# Fitting a nanobody to ribosome-binding factor A

The surface this nanobody covers on ribosome-binding factor A, from Syntrophus aciditrophicus, runs from the end of a helix, through a loop and across neighbouring strands. It offers a mixture of nonpolar side chains, charges and exposed backbone.

Target sequence: MTQFKRADRVADLVKMEIADILLRRIRDPRVSRLTVTGVKVSDDLRTARIFFVEMGEDSCHPETLEGLQKAGGFIRKELGKRLKLRYVPDLIFKPDSSFAYGSRIDQLINEIHREEENDGSDT

Starting nanobody: QWQLVESGGGLVQAGGSLRLSCTASGFTFSGYYMGWYRQTAGNEREWVAFINPVGGTDYADSVKGRFTISRDNAKNTVYLQMNSLKPEDTAVYYCAAQAPGSRRASWGQGTPVTVSS

Modelled complex:
């Protein structure tokens, strides 16, 4: 129970700090349109999986992942400066591919739903 | 409830210029990623330009050097300056806003731009 809450709290901190590092400290245009959608930290706090999307895209361009991987050491170093953890987790960047597939399924379901209801409003 | 409202579209001669505006209301957008997209009839919506919360920008290859995105956080407004317009720039232009960490963007209703030859 306590370990799950610690990993979740670390994940929240990592998400916030990674987002800021990507925004303010990385000048590579390949990573300029990213937003971090989720972070999962292992129970032993040694790895962090960083999920991301490109704004307005259903899939990740290969050069985007390459840019993130090339910057990974720098990002981890910056994360270490910001977090006061005994171990800075190793970073594993993964495109949020379930978003792309799930978004397709959600679009099909929404199309059926809208036809039955005659419209939904945007927010 | 917040909304995005685009303005500044219209008819313009090829080679001319237009400035689009997109104003957010109901929230302060300074922490948001903002973008411009466009759509022609029968085609998918196409990304045009992007600006992050701290002013970093990027552009589609088709508009680099001709279009400039900027933001005025005090006015909750993002701009798209479109110079050297071409007939192929004719489209409905949409403003999009996405909060950090969100999987979905919010969209304006669009402003039509027609570039005549």
């Amino acid at each position: 129970m306590t370990q799950f809450k610690r990993a979740d709290r670390v994940a929240d901190l990592v998400k916030m700090e990674i987002a800021d590092i990507l925004l303010r400290r990385i000048r590579d245009p390949r990573v300029s349109r990213l937003t971090v959608t989720g972070v999962k930290v292992s129970d032993d706090l040694r790895t962090a999986r960083i999920f991301f999307v490109e704004m307005g895209e259903d899939s990740c361009h290969p050069e985007t992942l390459e840019g993130l991987q090339k910057a990974g050491g720098f990002i981890r170093k910056e994360l270490g400066k910001r977090l006061k953890l005994r171990y800075v987790p190793d970073l594993i960047f993964k495109p949020d591919s379930s978003f792309a597939y799930g978004s397709r399924i959600d679009q099909l379901i929404n199309e059926i739903h809208r036809e039955e209801e005659n419209d939904g409003s945007d927010t | 409830q917040w909304q995005l409202v685009e303005s500044g579209g219209g008819l313009v001669q090829a080679g001319g210029s237009l400035r689009l505006s997109c104003t957010a209301s109901g929230f302060t957008f300074s922490g948001y990623y903002m973008g411009w997209y466009r759509q022609t009839a029968g085609n998918e919506r196409e990304w045009v330009a992007f600006i992050n919360p701290v002013g970093g920008t990027d552009y589609a290859d088709s508009v680099k050097g001709r279009f400039t995105i900027s933001r005025d956080n005090a006015k909750n407004t993002v701009y798209l300056q479109m110079n050297s317009l071409k007939p192929e720039d004719t489209a409905v232009y949409y403003c999009a806003a996405q909060a950090p960490g969100s999987r979905r963007a919010s969209w304006g209703q669009g402003t039509p731009v027609t570039v005549s030859s």

All structures and outcomes here are computed rather than measured, with binding predicted from a model's score for the interface. Numbering is sequential along each chain and follows no antibody scheme. Target residues are always marked as such; the rest belong to the binder. Each round edits the reference, the best design so far, and its edits carry forward only when stated.

## The CDR loops against the helix and strands

Round 1. P53 in CDR2 rests on target L23, while F29 in CDR1 and G56 in CDR2 make no steady contact. What do F29L, P53L and G56I do?

Result: Predicted binding is greatly reduced, and the model finds no reliable placement for the binder. Losing proline's rigidity could disturb CDR2, but this round cannot separate the edits.

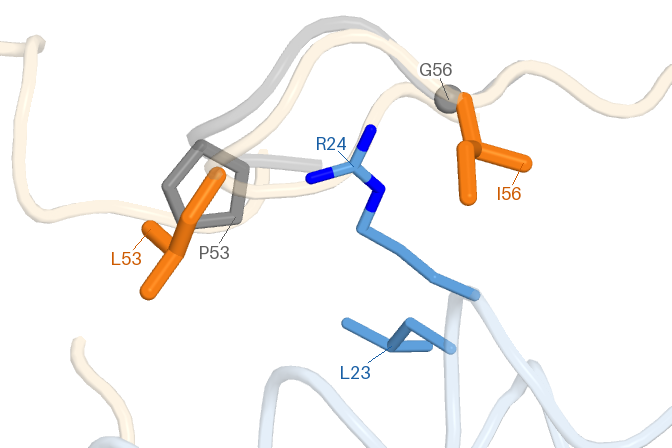
G56I and P53L with target L23 and R24, showing old side chains in gray, new ones in orange and target residues in blue. In every panel, a dashed line is a polar contact in that particular model; the text goes by what most predictions agree on, which may be fewer bonds.

Round 2. G56 has no steady partner, and G101 in CDR3 hydrogen-bonds through its backbone to target T35. How do G56I and G101Y fare?

Result: Predicted binding is essentially unchanged. I56 meets target R27, and Y101 lies against target K15 and A19 while keeping the backbone bond. Q1, Q39 and R45 also gain hydrogen bonds to the target's tail, so extra contacts need not bring a benefit.

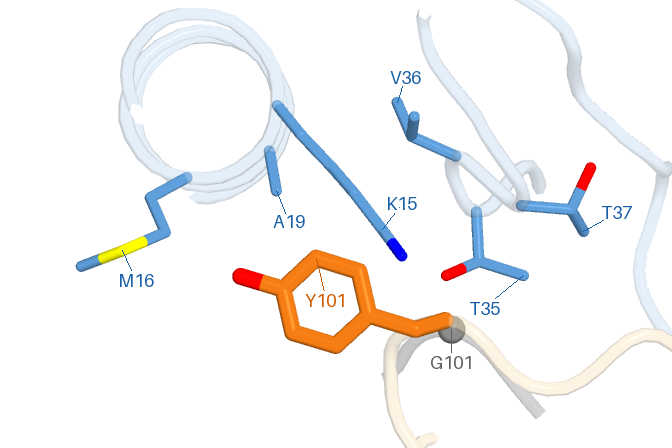
G101Y with target K15, A19 and T35.

Round 3. F50 in CDR2 covers target S32, R33 and M55, and P100 in CDR3 grazes target T35. What follows from F50W and P100L?

Result: The design is about level with the reference by the score. W50 keeps target R33 and M55 but loses target S32, L100 remains peripheral, and W2 reaches the target's tail. A larger aromatic ring appears tolerable at position 50.

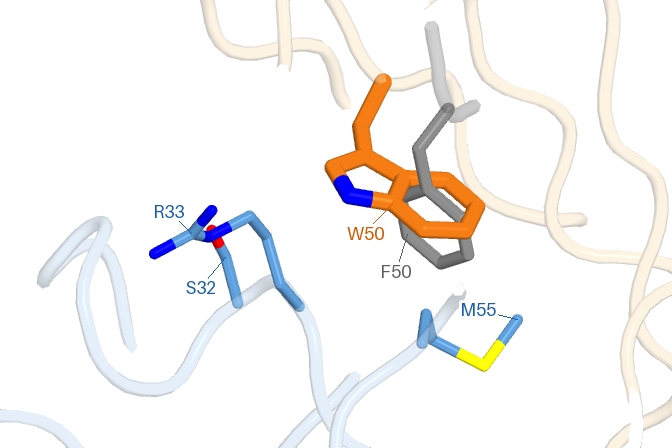
F50W with target S32, R33 and M55.

Round 4. D58 in CDR2 only brushes target P29 and S32, G56 lacks a partner, and the G101 backbone binds target T35. What happens with G56I, D58N and G101Y?

Result: This design is predicted to bind more tightly and becomes the reference, carrying all three edits. N58 sits against target P29 and hydrogen-bonds to target S32, while N52 gains a bond to the backbone of target L23. I56 and Y101 repeat their earlier contacts. Only D58N distinguishes this design from round 2, so it earns the credit in this background. A neutral amide can donate hydrogen bonds and is probably easier to bury here than a carboxylate.

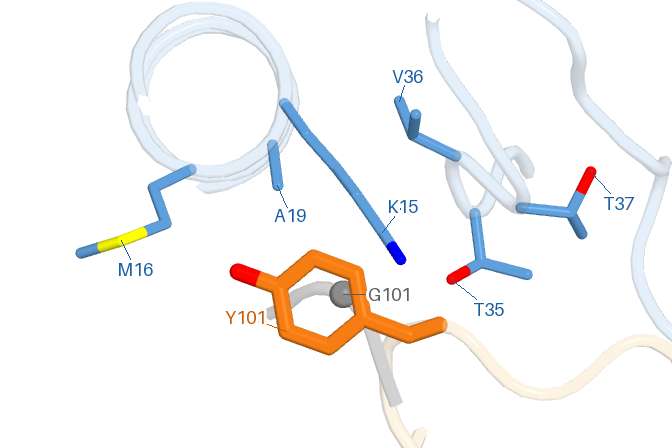
G101Y beside target K15, M16, A19 and T35.

## Polar contacts in CDR2 and CDR3

Round 5. N52 bonds to the backbone of target L23, and N58 engages target P29 and S32. What is the effect of N52M and N58L?

Result: The variant is far inferior by the score and has no dependable pose. Neither new side chain can reproduce the amide hydrogen bonds, a plausible cause.

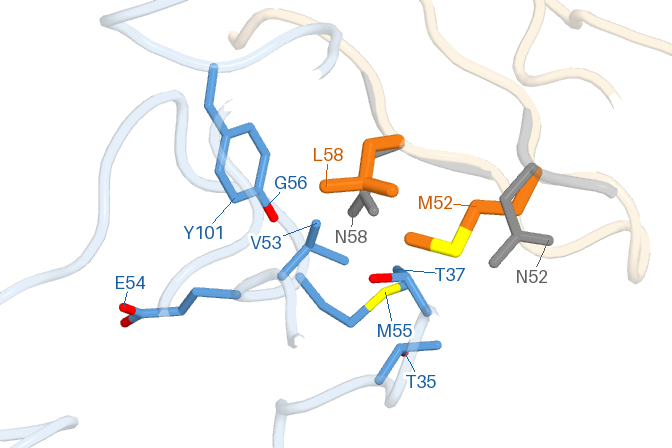
N58L and N52M with target T35, V53 and M55.

Round 6. N58 bonds to target S32, and S102 skims target T35, T37 and V53. R103 lies on target T37 and F99 and forms a salt bridge with target D96. What do N58W, S102Y and R103K bring?

Result: Predicted binding falls sharply, leaving no trustworthy contacts to read. The added rings may crowd the interface, and lysine keeps arginine's charge without its flat, branched tip.

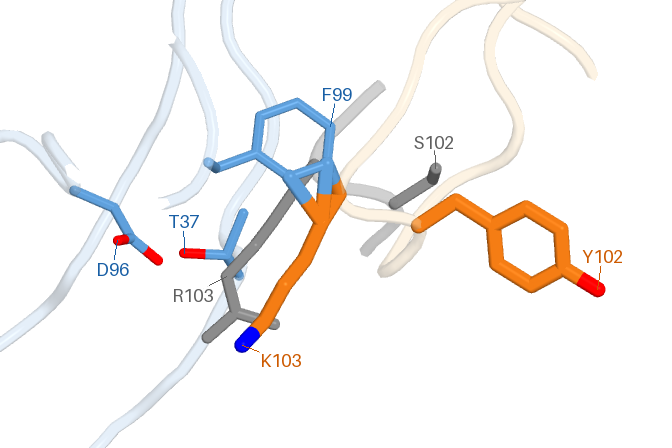
R103K and S102Y with target T37, D96 and F99.

Round 7. Y101 touches target K15 and A19, while R104 rests on target F99 and pairs with target D106. How do Y101L and R104G compare?

Result: The design is predicted to bind more weakly. L101 keeps the tyrosine's contacts and adds target M16, but G104 merely grazes target S103. The salt bridges from positions 103 and 104 vanish, and I56 leaves target R27. W107 now meets target R104, whose positive charge also sits near binder R45. Poorer electrostatics may explain the decline, though neither edit is isolated.

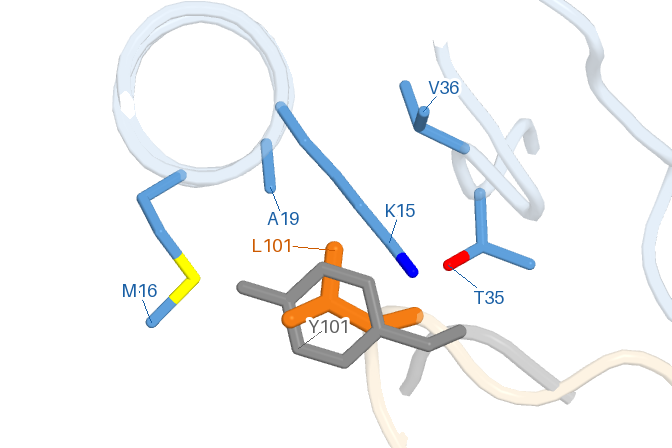
Y101L with target K15, M16 and A19.

Round 8. I56 leans on target R27, N58 bonds to target S32, and R103 pairs with target D96. What comes of I56E, N58L and R103I?

Result: Predicted binding is much reduced, and no convincing complex forms. Any attraction between glutamate and target R27 seems insufficient to offset replacing two polar bonding groups with hydrocarbon.

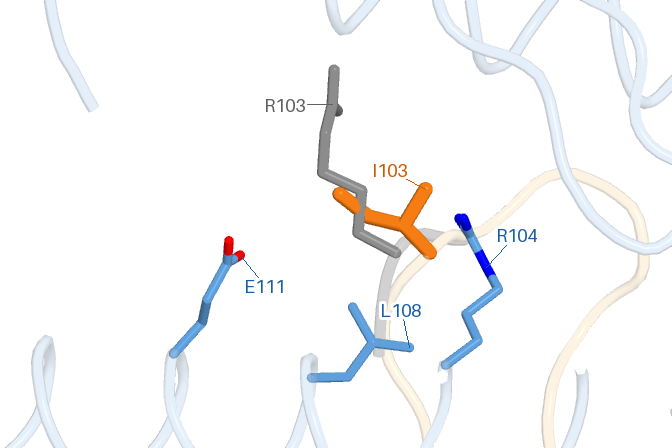
R103I with target R104, L108 and E111.

## Around target M55 and T35

Round 9. I56 contacts target R27, Q98 in CDR3 lies against target M55, and R104 engages target F99 and D106. Where do I56Y, Q98V and R104T lead?

Result: By the score, the design is far inferior, and its position on the target is uncertain. Short, branched side chains in CDR3 may fail to reach the old partners, although the tyrosine could also contribute.

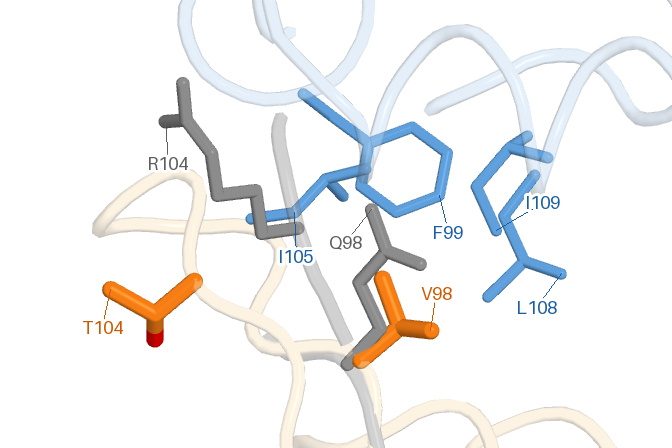
Q98V and R104T with target F99, I105 and L108.

Round 10. G35 in CDR1 just reaches target M55, and R104 contacts target F99 and D106. What do G35M and R104K change?

Result: Much weaker binding is predicted, without a settled pose. Since lysine preserves the charge, crowding at position 35 is a reasonable but unproven explanation.

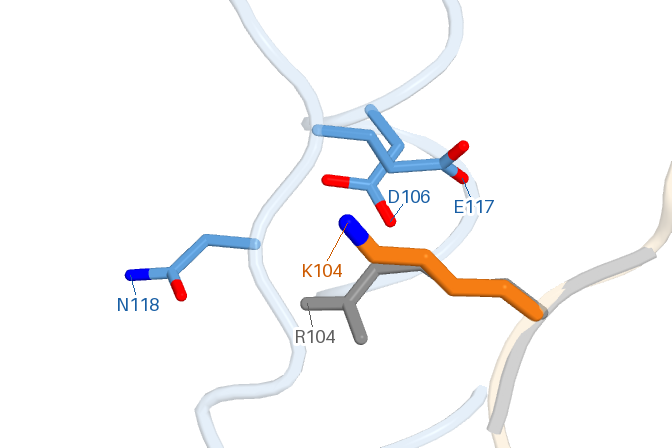
R104K with target D106, E117 and N118.

Round 11. P100 makes glancing contact with target T35. What does P100L do alone?

Result: Predicted binding is probably reduced. L100 brushes target A19, L23 and T35 without settling against them, which may not repay the loss of proline's restraint on the loop.

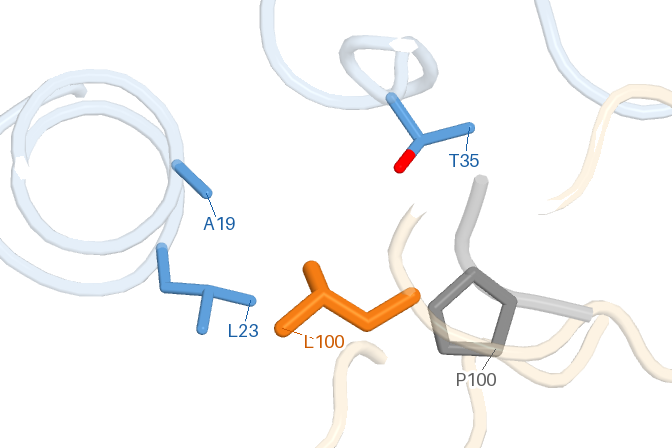
P100L with target A19, L23 and T35.

Round 12. P53 sits on target L23, Q98 on target M55, and Y101 on target K15 and A19. How do P53Y, Q98L and Y101F perform?

Result: The variant is predicted to bind far more weakly and cannot be placed reliably. An altered CDR2 shape or the missing glutamine amide could be responsible.

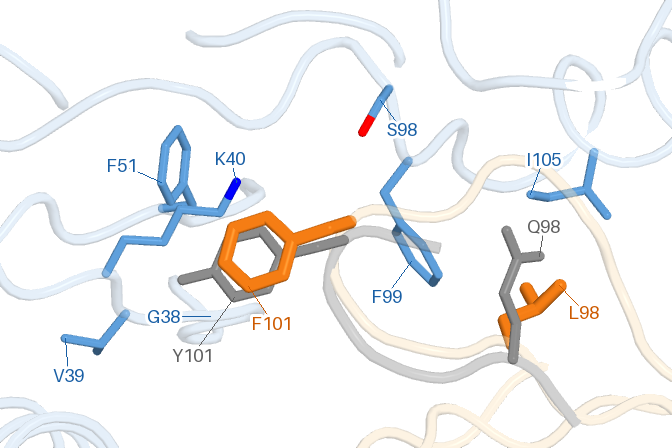
Y101F and Q98L with target V39, K40 and F99.

Round 13. F50 and Q98 both touch target M55, while Y101 covers target K15 and A19. What about F50Q, Q98Y and Y101W?

Result: Predicted binding drops steeply, with no credible pose. Removing one ring and adding another may spoil the fit around target M55, though the tryptophan cannot be cleared.

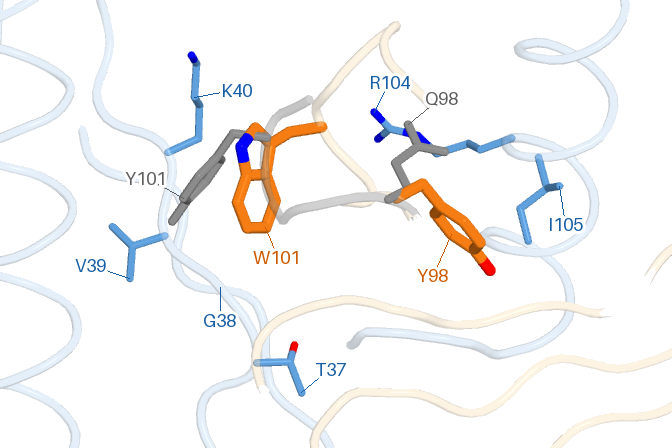
Y101W and Q98Y with target T37, K40 and I105.

Round 14. G35 lies at the edge of contact with target M55. What happens with G35W alone?

Result: This single edit leaves the design far inferior by the score, and no stable placement emerges. Together with round 10, it suggests that position 35 has little room for bulk. A light contact need not signal a cavity.

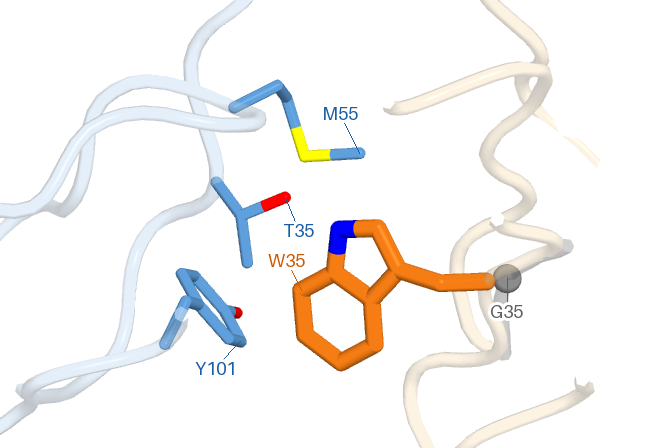
G35W with target T35, M55 and Y101.

Round 15. N52 bonds to target L23, A96 grazes target M55, and Q98 presses against that same methionine. What do N52V, A96M and Q98I yield?

Result: Predicted binding is greatly reduced, and the pose is unresolved. Lost amides and added bulk near the methionine are both plausible causes.

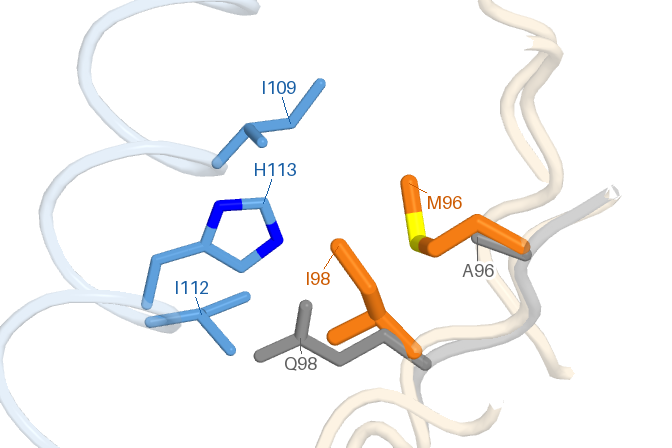
Q98I and A96M with target I109, I112 and H113.

## The target helix and its adjoining loop

Round 16. F29 has no lasting contact, while Y101 covers target K15 and A19 and bonds through its backbone to target T35. How do F29L and Y101G fare?

Result: The design is slightly superior by the score, and both edits enter the reference. L29 still has no steady partner, the restored G101 keeps the backbone bond, and Y33 regains contact with target T35. The tyrosine ring appears dispensable, though the gain cannot be assigned to either edit. With F29L and G56I both tolerated, P53L becomes the likeliest cause of the loss in round 1.

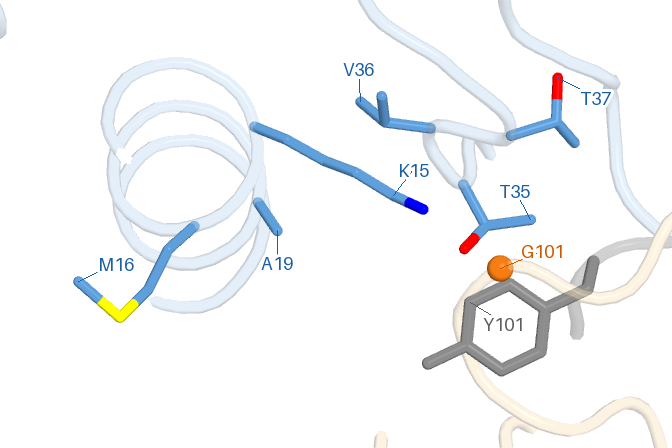
Y101G with target K15, A19 and T35.

Round 17. V54 in CDR2 rests against target L23 and R24. What does V54Y do?

Result: Predicted binding is slightly improved, making this the reference. Y54 keeps both contacts and adds a hydrogen bond to target R24. Y33 gains a bond to the backbone of target L34, while N52 loses its packing against target L23. Tyrosine plausibly suits this spot by combining a broad nonpolar face with a polar tip.

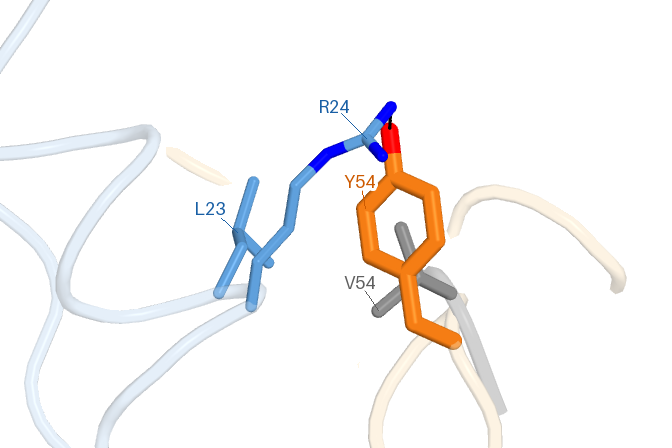
V54Y with target L23 and R24.

Round 18. N58 lies against target P29 and bonds to target S32. What is the effect of N58F?

Result: The variant is predicted to bind more weakly. F58 touches target R27 and S32 without a hydrogen bond, and I56 loses target R27. Y54 switches its bond from target R24 to target D20, and R45 replaces Q98 in bonding to the backbone of target G56. The ring seems to disturb an arrangement that the small amide supports.

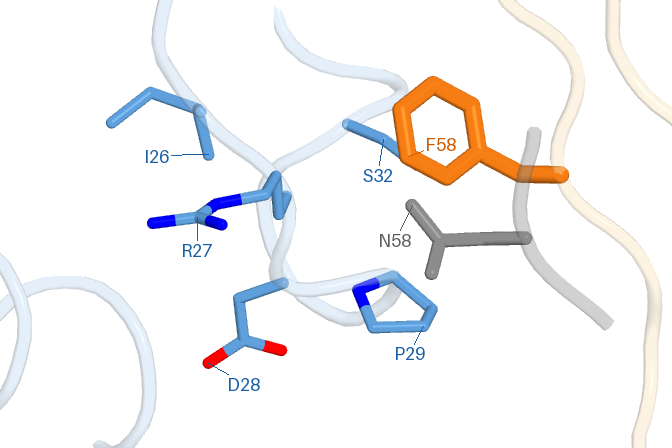
N58F with target R27, P29 and S32.

Round 19. F50 covers target S32, R33 and M55, Y54 engages target L23 and R24, and G101 bonds to target T35. What follows from F50D, Y54W and G101T?

Result: The design is far inferior by the score and lacks a reliable pose. Putting a charge in place of the phenyl ring is a likely cost, but the other edits may share the blame.

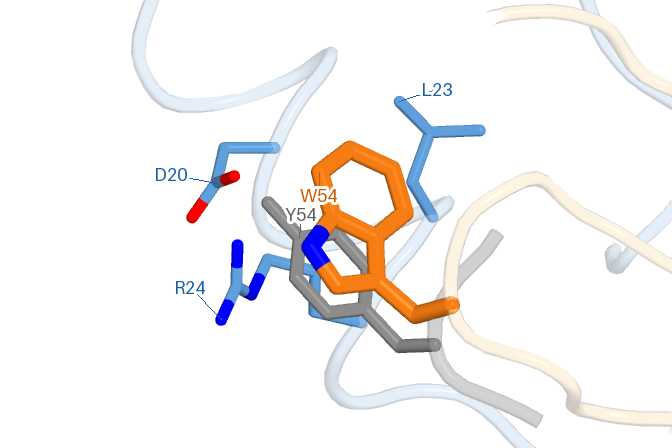
Y54W with target D20, L23 and R24.

## The whole interface

The best design is that of round 17, which differs from the start by F29L, V54Y, G56I and D58N. It is predicted to bind far more tightly than the starting nanobody, with moderate confidence in the modelled interface.

Final sequence: QWQLVESGGGLVQAGGSLRLSCTASGFTLSGYYMGWYRQTAGNEREWVAFINPYGITNYADSVKGRFTISRDNAKNTVYLQMNSLKPEDTAVYYCAAQAPGSRRASWGQGTPVTVSS

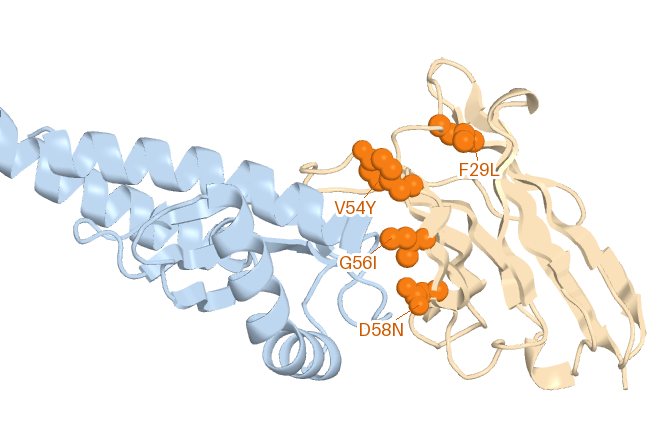
The final complex, with the target pale blue, the binder pale orange and side chains that differ from the start as orange spheres.

Along the target's helix and loop, the predictions favor a CDR2 that mixes packing with neutral hydrogen bonding. The clearest preference is asparagine at 58, facing target P29 and S32, over aspartate or phenylalanine. Tyrosine at 54 adds a little against target L23 and R24. N52 and P53 hold target L23, while I56 covers target R24 and R27 without a demonstrated benefit of its own.

Around target M55, the favored design retains aromatic Y33, Y37 and F50, the amide of Q98 and a small G35, with W47 against target R33 and W107 against target G56. Glycine suffices at 101, where the backbone bonds to target T35. Arginines remain at 103 and 104, although their replacements, like those of N52, P53 and Q98, come only alongside other edits, and the final model shows R103 against target F99 without its earlier salt bridge.

The predictions argue against bulk at 35, against trading interface amides for hydrocarbon and, more tentatively, against replacing the loop prolines or CDR3 arginines.